One aspartate stood out on the helical surface of the target, a flavohemoprotein from Rhodobacterales: a negative charge right beside a patch of leucines. A nanobody was modelled against this mixed site and edited, with each variant built on the running best. Structures and changes in binding all came from computation, not experiment.

The target sequence: MSTETNEERLLKESFERLESDFDRFSTYFYDALFVRAPELRELFRDDLAGQGMRFMTTLRELVLNIQDANGDTERLAELGGYHANLGVRAENFAPMEEALVDTLRHTLRDGFTPELEKAWRGAYAKISSAMVRAGGIS

The starting nanobody: DVQLQESGGGLVQAGGSLRLSCAASGSVDDFLEMGWWRQAPGKEREFVARIFISIFRSLADSVKGRFTISIDSAENTLALQMNRLKPEDTAVYYCFAFDVKKYWGQGTQVTVSS

Co-folded model of the target and the binder:
């Protein structure tokens, strides 16, 4: 894409790595999350039981549908509402951010540069803020 | 409520350029999505371009390579640069934004003469 920013390119490339091994990334993410915030295990019980992997599904839907003009924005808002119904609070997005960064660092190794980390934290801030607003999370 | 106001439309000859702007009453950096849609006479409104979470840009195939979408944080506006315009680009262009609700501008007419 000829108008793509460096930040956009870096994020897309890392998302492709995430997608190629999504189940493994998802497993590592929840392990990392529950080390950092054990109290969230009960909140995410259904999310871990197959049909309920909503946070990682939300992230995957975002990644897969970045190019799709229809539906992915409303899908993200809908999944934000699901997380509110689980009882996820705004303060829980900080340990989730760190778990995501741990997972990326583990998976990408030397490819997880400070520049890429900054880009991911920026994207995460925008996504989490949108989920909080759209889902009514407090 | 968020209000969106388009400007920059007008009449231009084929091959020419126009730059549309959309002013928002809220911060343009806070929307999940901002973008441009257009509606030609007798047709349904169609997607032109969007920016997702202020980072990821998508353009309709019909405008790729000719149109560029951008956010100007200093001016708090969304812009659509339209180059190498064709008569088939003639339409009312609508600014669009989404966070928890959908917001539409009133539209600005773009007319491309042969």
């Amino acid at each position: 894409m000829s108008t793509e920013t460096n930040e956009e390119r870096l994020l897309k490339e890392s998302f492709e790595r995430l997608e190629s091994d999504f189940d493994r990334f998802s497993t590592y993410f929840y392990d990392a999350l529950f080390v950092r915030a054990p109290e969230l295990r009960e909140l995410f019980r259904d999310d871990l039981a197959g049909q309920g992997m909503r946070f990682m599904t939300t992230l995957r839907e975002l990644v897969l549908n970045i190019q799709d003009a229809n539906g992915d924005t409303e899908r993200l808002a809908e999944l934000g509402g699901y997380h509110a119904n689980l009882g996820v609070r705004a303060e829980n997005f900080a340990p989730m951010e760190e778990a995501l960064v741990d997972t990326l660092r583990h998976t990408l190794r030397d490819g997880f540069t400070p520049e890429l980390e900054k880009a991911w934290r920026g994207a995460y801030a925008k996504i989490s803020s949108a989920m909080v607003r759209a889902g009514g999370i407090s | 409520d968020v209000q969106l106001q388009e400007s920059g439309g007008g009449l231009v000859q084929a091959g020419g350029s126009l730059r549309l702007s959309c002013a928002a009453s809220g911060s343009v950096d806070d929307f999940l999505e901002m973008g441009w849609w257009r509606q030609a006479p007798g047709k349904e409104r169609e997607f032109v371009a969007r920016i997702f979470i202020s980072i990821f840009r998508s353009l309709a195939d019909s405008v790729k390579g000719r149109f560029t979408i951008s956010i100007d944080s200093a001016e708090n506006t969304l812009a659509l640069q339209m180059n190498r315009l064709k008569p088939e680009d003639t339409a009312v262009y609508y600014c669009f934004a989404f966070d928890v609700k959908k917001y539409w501008g009133q539209g600005t007419q773009v007319t491309v003469s042969s």

Residues were numbered sequentially along each chain, not by an antibody scheme. All substitutions were in the nanobody's binding loops, the CDRs.

## Variant 1: all three loops

D29E/I55T/V100Q touched every CDR. Asp29 had made a backbone hydrogen bond with target Lys126, Ile55 had packed against target Glu7, Glu8, Leu11 and Ala123, and Val100 against target Arg133 and Ala134.

The combination was predicted to be severely damaging, leaving no reliable pose. Polar side chains may have suited the nonpolar contacts poorly.

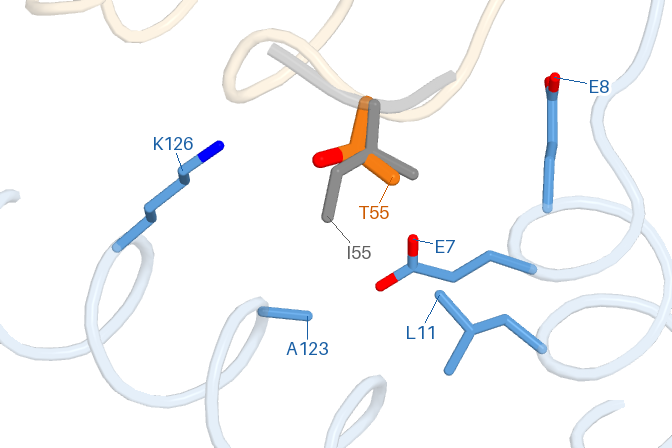
I55T, with the old side chain gray, the new one orange, and target Glu7, Glu8, Leu11 and Ala123 blue. Each close-up shows one of several predicted models, with close polar atoms joined by dashes; the text goes by what most predictions agree on, which may be fewer bonds.

## Variant 2: around the aspartate

Next came R50K/S58R/F98W. In CDR2, Arg50 had formed a salt bridge with that aspartate, target Asp72, amid several hydrogen bonds, while Ser58 only grazed target Ile66 and Gln67. Phe98 in CDR3 had rested on target Thr73, Glu74 and Ala77.

This set was predicted to be advantageous and became the running best. The pose shifted. Lys50 kept the salt bridge, and Trp98 lay against target Thr73 and Glu74. Arg58 also paired with Asp72 and hydrogen-bonded to target Asn65 and the Leu62 backbone. Its reach and charge plausibly helped, though no substitution was tested alone.

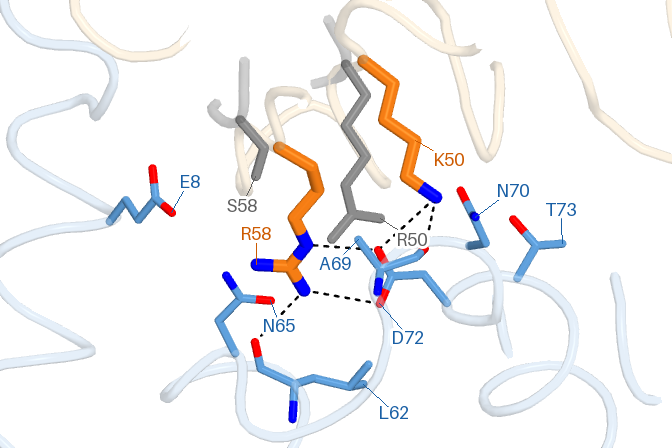
R50K/S58R near target Leu62, Asn65, Ala69 and Asp72.

## Variant 3: positions 53 and 56

I53V/F56Y changed the middle of CDR2, where Ile53 had touched target Ile127, and Phe56 target Glu8, Leu11 and Val63.

Modest as it looked, the pair was predicted to be highly damaging, with no dependable pose. Valine may have fallen short, or tyrosine's hydroxyl may have fitted badly among nonpolar neighbours.

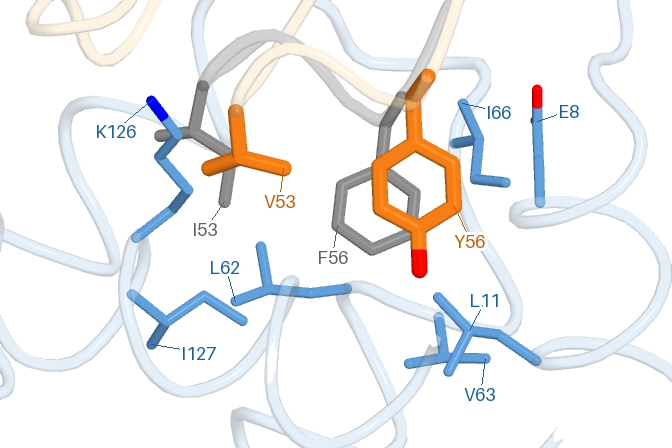
I53V/F56Y with target Glu8, Leu11, Val63 and Ile127.

## Variant 4: two tryptophans

S54W/R58W enlarged two CDR2 residues. Ser54 had just brushed target Lys126, while Arg58 had engaged target Leu62, Asn65, Ala69 and Asp72.

The predicted effect was strongly damaging, and the complex could not be placed with confidence. Tryptophan cannot form arginine's salt bridge, and either ring might have crowded the interface.

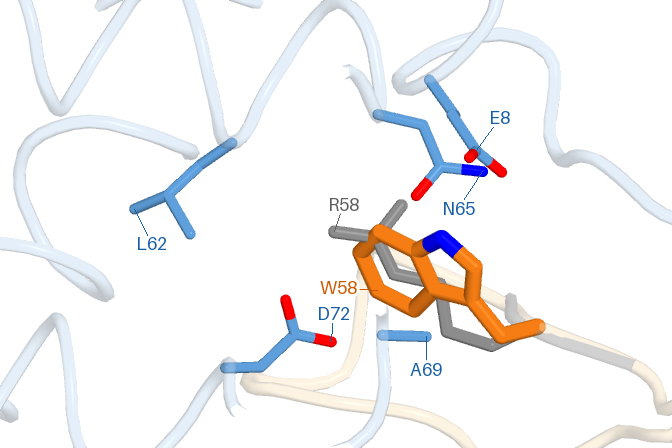
R58W laid onto the earlier pose, beside target Leu62, Asn65 and Asp72.

## Variant 5: positions 32, 52 and 98

In L32W/F52K/W98R, each loop had a hydrophobic residue replaced. Leu32 had packed on target Thr73 and Ala130, Phe52 on target Leu62, Asp72 and Leu76, and Trp98 on target Thr73 and Glu74.

No credible pose emerged from a change predicted to be very damaging. Burying lysine against leucines was one likely cost, despite the nearby aspartate.

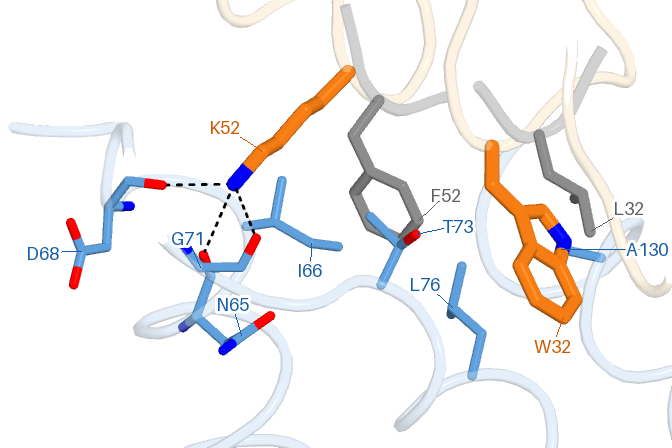
L32W/F52K among target Asn65, Thr73, Leu76 and Ala130.

## Variant 6: moving charges

D30R/K50R/I53D reversed a CDR1 charge, restored Arg50 and added an acid to CDR2. Asp30 had scarcely met target Arg133, Lys50 had bound target Ala69 and Asp72, and Ile53 had leaned on target Ile127.

These substitutions were predicted to be severely damaging, without a trustworthy pose. Arginine had been accommodated at position 50 before, so suspicion fell on an acid facing Ile127, or on repulsion between Arg30 and target Arg133.

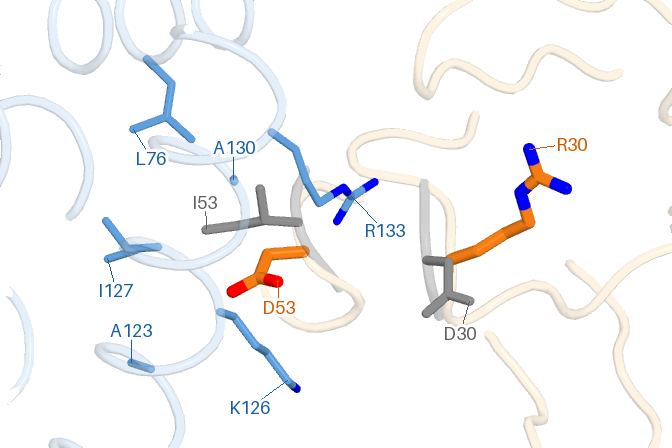
D30R/I53D laid onto the earlier pose, near target Lys126, Ile127 and Arg133.

## Variant 7: neighbours in CDR1

L32N/E33L swapped the polarity of adjacent residues. Leu32 had contacted target Thr73 and Ala130, and Glu33 had hydrogen-bonded to the same threonine.

The swap was predicted to be highly damaging, and the docking became uncertain. Leucine could not supply that hydrogen bond, and asparagine probably packed less well.

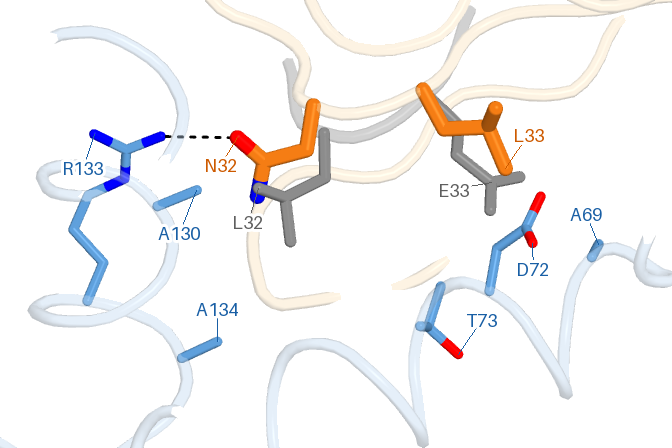
L32N/E33L around target Thr73 and Ala130.

## Variant 8: shorter side chains

E33D/F56G trimmed CDR1's hydrogen-bond partner for target Thr73 and removed the CDR2 ring that had covered target Glu8, Leu11 and Val63.

The trimming was predicted to be damaging, though a pose survived. Asp33 still touched Thr73 but lost the hydrogen bond, and Gly56 hardly reached Glu8. Binder Ile55 moved toward target Val63 and Ile127, apparently without making up the loss.

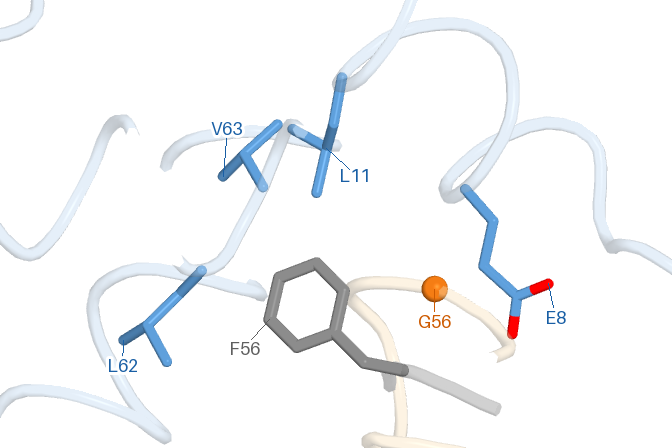
F56G facing target Glu8, Leu11 and Val63.

## Variant 9: aliphatic exchanges

I55L/V100I kept both positions hydrophobic. Ile55 in CDR2 had been lying against target Ala123 and Lys126, while Val100 in CDR3 had no persistent contact.

Predicted to be advantageous, this pair gave the next running best. Leu55 reached target Glu7, Leu11, Ala123 and Ile127, and binder Ser54 gained a backbone hydrogen bond with target Lys126. Since Ile100 made no lasting contact either, leucine's different branching was the likelier explanation.

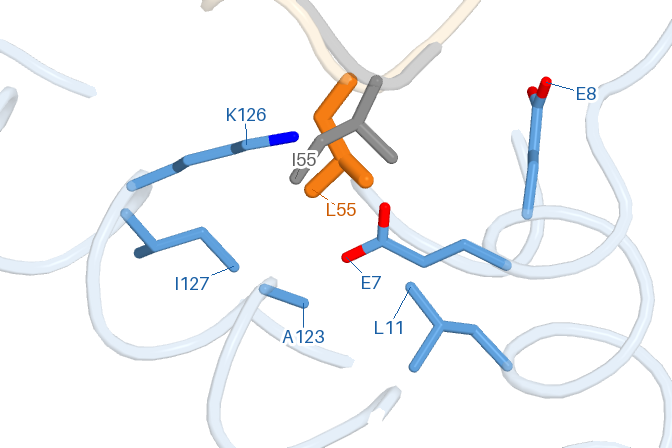
I55L among target Glu7, Leu11, Ala123 and Ile127.

## Variant 10: positions 50 and 57

K50Y/R57I removed two positive charges from CDR2. Lys50 had bound target Asp72 and the Ala69 backbone. Arg57 had touched target Thr3 and made a backbone hydrogen bond with target Glu8.

The change was predicted to be advantageous and was carried forward. Tyr50 hydrogen-bonded to Asp72, while Ile57 kept the backbone bond and lay along target Thr3, Glu4 and Thr5. Binder Leu55 gained a backbone bond with Thr5, and Arg58 now bridged Glu8 as well as Asp72. A closer fit to the target's N-terminal loop may have outweighed the lost salt bridge.

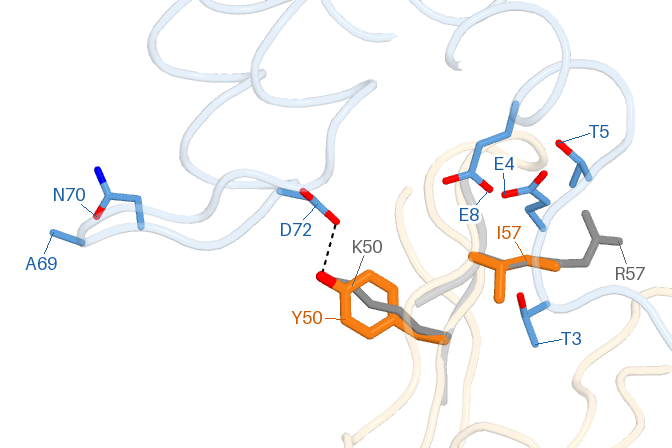
K50Y/R57I with target Thr3, Glu4, Thr5, Glu8 and Asp72.

## Variant 11: positions 52 and 55

F52L/L55Q altered two packing residues in CDR2. Phe52 had sat against target Asp72, Thr73 and Leu76, and Leu55 against target Glu7, Ala123 and Ile127, with its backbone bonded to Thr5.

The prediction was heavily damaging, with no convincing pose. Glutamine's amide probably suited Ala123 and Ile127 poorly.

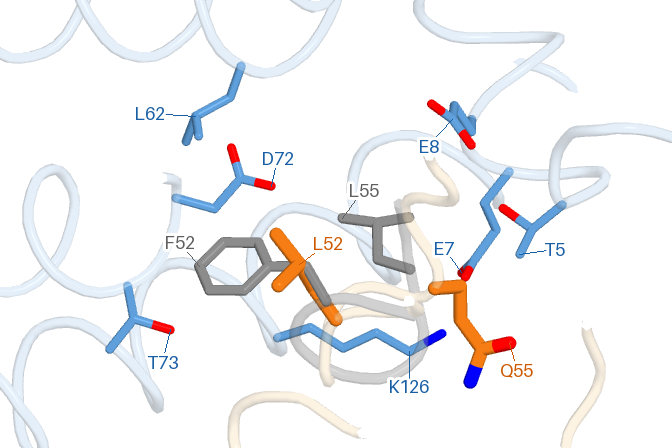
F52L/L55Q laid onto the earlier pose, near target Thr5, Glu7, Asp72 and Thr73.

## Variant 12: positions 52 and 58

F52L/R58S again replaced the ring beside target Leu76, and returned position 58 to serine. Arg58 had linked target Glu8, Asp72, Asn65 and Leu62.

This pairing was predicted to be severely damaging and left the pose unresolved. Serine, short and neutral, presumably could not sustain that network.

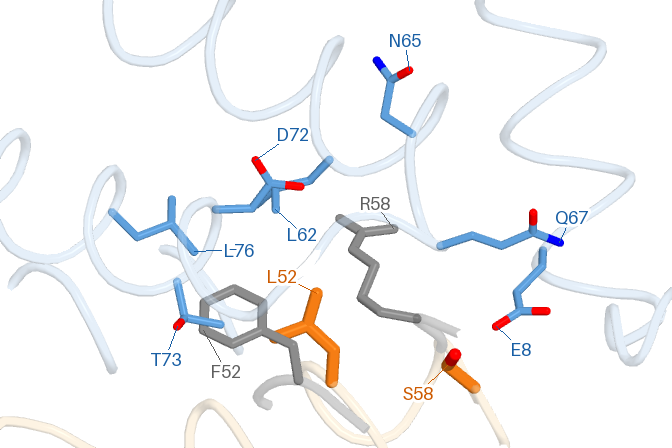
R58S/F52L beside target Glu8, Asn65, Asp72 and Leu76.

## Variant 13: positions 32 and 56

L32S/F56Q put polar residues into CDR1 and CDR2. Leu32 had met target Thr73 and Ala130, while Phe56 now nestled among target Glu8, Leu62, Val63 and Ile127.

Together they were predicted to be very damaging, yielding no firm pose. Either substitution could have left hydrophobic target surface poorly covered.

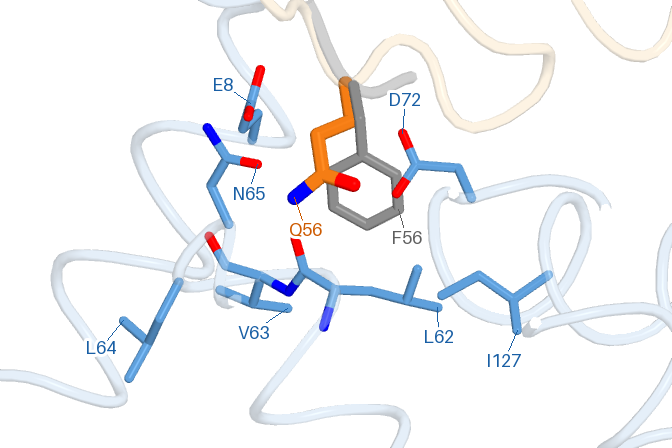
F56Q laid onto the earlier pose, among target Glu8, Leu62, Val63 and Ile127.

## Variant 14: positions 53 and 55

I53L/L55P reshaped CDR2. Ile53 had packed against target Lys126 and Ile127, and Leu55 had combined packing on target Glu7, Ala123 and Ile127 with its backbone bond to Thr5.

A strongly damaging result was predicted, with no settled pose. Proline lacks a backbone NH and may have distorted the loop, although the leucine could also have contributed.

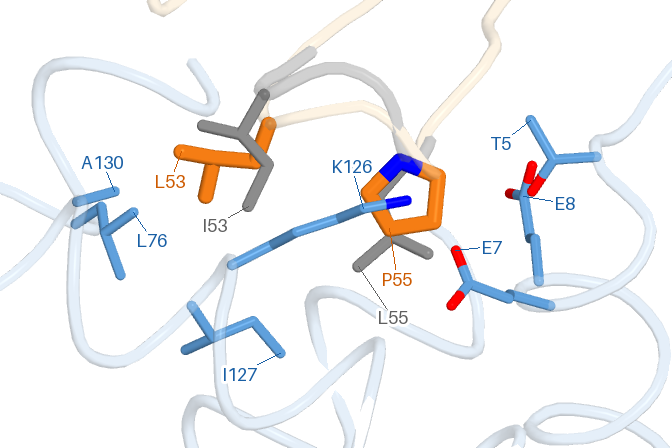
I53L/L55P laid onto the earlier pose, near target Thr5, Glu7, Lys126 and Ile127.

## Variant 15: positions 52 and 57

F52L/I57V made two CDR2 residues smaller. Phe52 had contacted target Asp72, Thr73 and Leu76, and Ile57 had followed target Thr3 to Thr5, with a backbone bond to Glu8.

The pair was predicted to be advantageous and became the running best. Leu52 kept the ring's partners, and Val57 kept all but Thr5. Binder Leu32 gained target Ala134 and framework Phe47 gained target Asn70, while Tyr50 let go of Asp72. These contacts did not clearly explain the gain. The result did suggest that L55Q and R58S, rather than F52L, had caused the losses in variants 11 and 12.

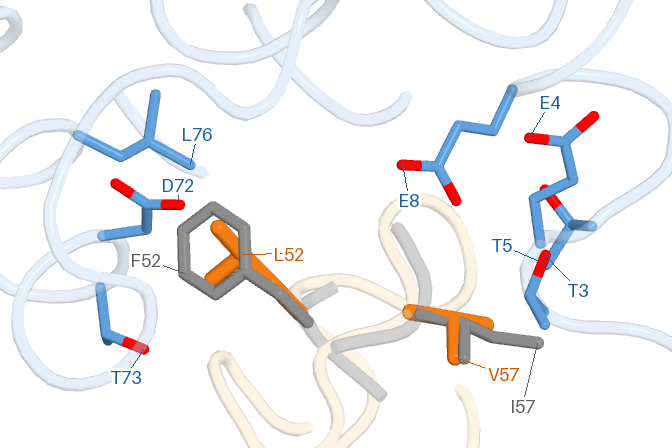
F52L/I57V with target Thr3, Glu4, Asp72, Thr73 and Leu76.

## Variant 16: an acid and a valine

I53E/F56V revisited CDR2, where Ile53 had packed on target Leu76, Lys126 and Ile127, and Phe56 on target Glu8, Leu62, Val63 and Ile127.

It was predicted to be highly damaging, and no reliable pose remained. Glutamate probably suited the nonpolar surroundings badly despite Lys126, and valine may have left a gap.

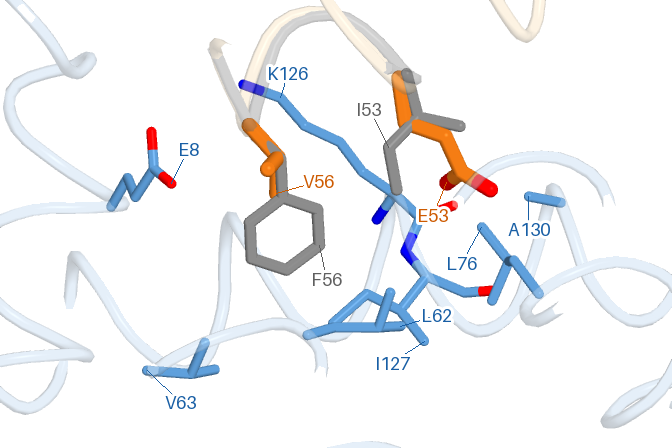
I53E/F56V laid onto the earlier pose, near target Leu62, Val63, Leu76 and Ile127.

## What the predictions favored

Variant 15 was the overall best, with a confidently modelled interface and far better predicted binding than the start. It carried R50Y/F52L/I55L/R57V/S58R/F98W/V100I.

Its sequence: DVQLQESGGGLVQAGGSLRLSCAASGSVDDFLEMGWWRQAPGKEREFVAYILISLFVRLADSVKGRFTISIDSAENTLALQMNRLKPEDTAVYYCFAWDIKKYWGQGTQVTVSS

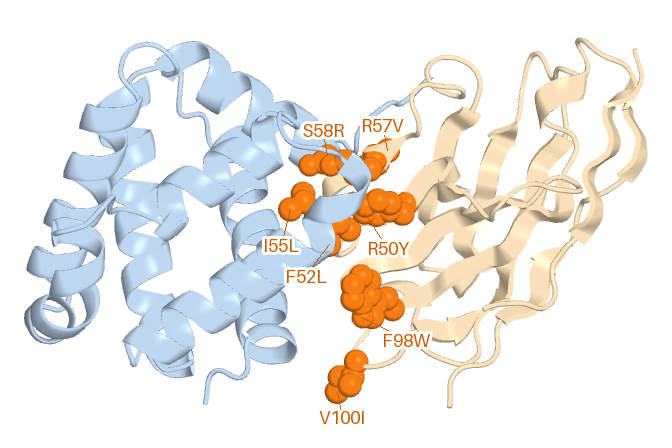
The final complex, with the target pale blue, the nanobody pale orange, and side chains differing from the start as orange spheres.

The predictions favored an interface carried by CDR2, with hydrophobic Leu52, Ile53, Leu55 and Phe56 covering target Leu62, Val63, Leu76, Ala123 and Ile127. Beside them, they favored the long, positive Arg58 between target Glu8 and Asp72, and an aliphatic residue at position 57 along the target's N-terminal loop. Position 50 did not need a charge. Outside CDR2, Leu32 supplied nonpolar packing and Glu33 a hydrogen bond at target Thr73, with aromatic Trp98 alongside.

They disfavored polar or charged residues on the hydrophobic patch, proline at position 55, and loss of Arg58. Every variant that altered Leu32, Ile53 or Phe56 fared worse, though always with other substitutions present, so the predictions favored leaving those three as they were.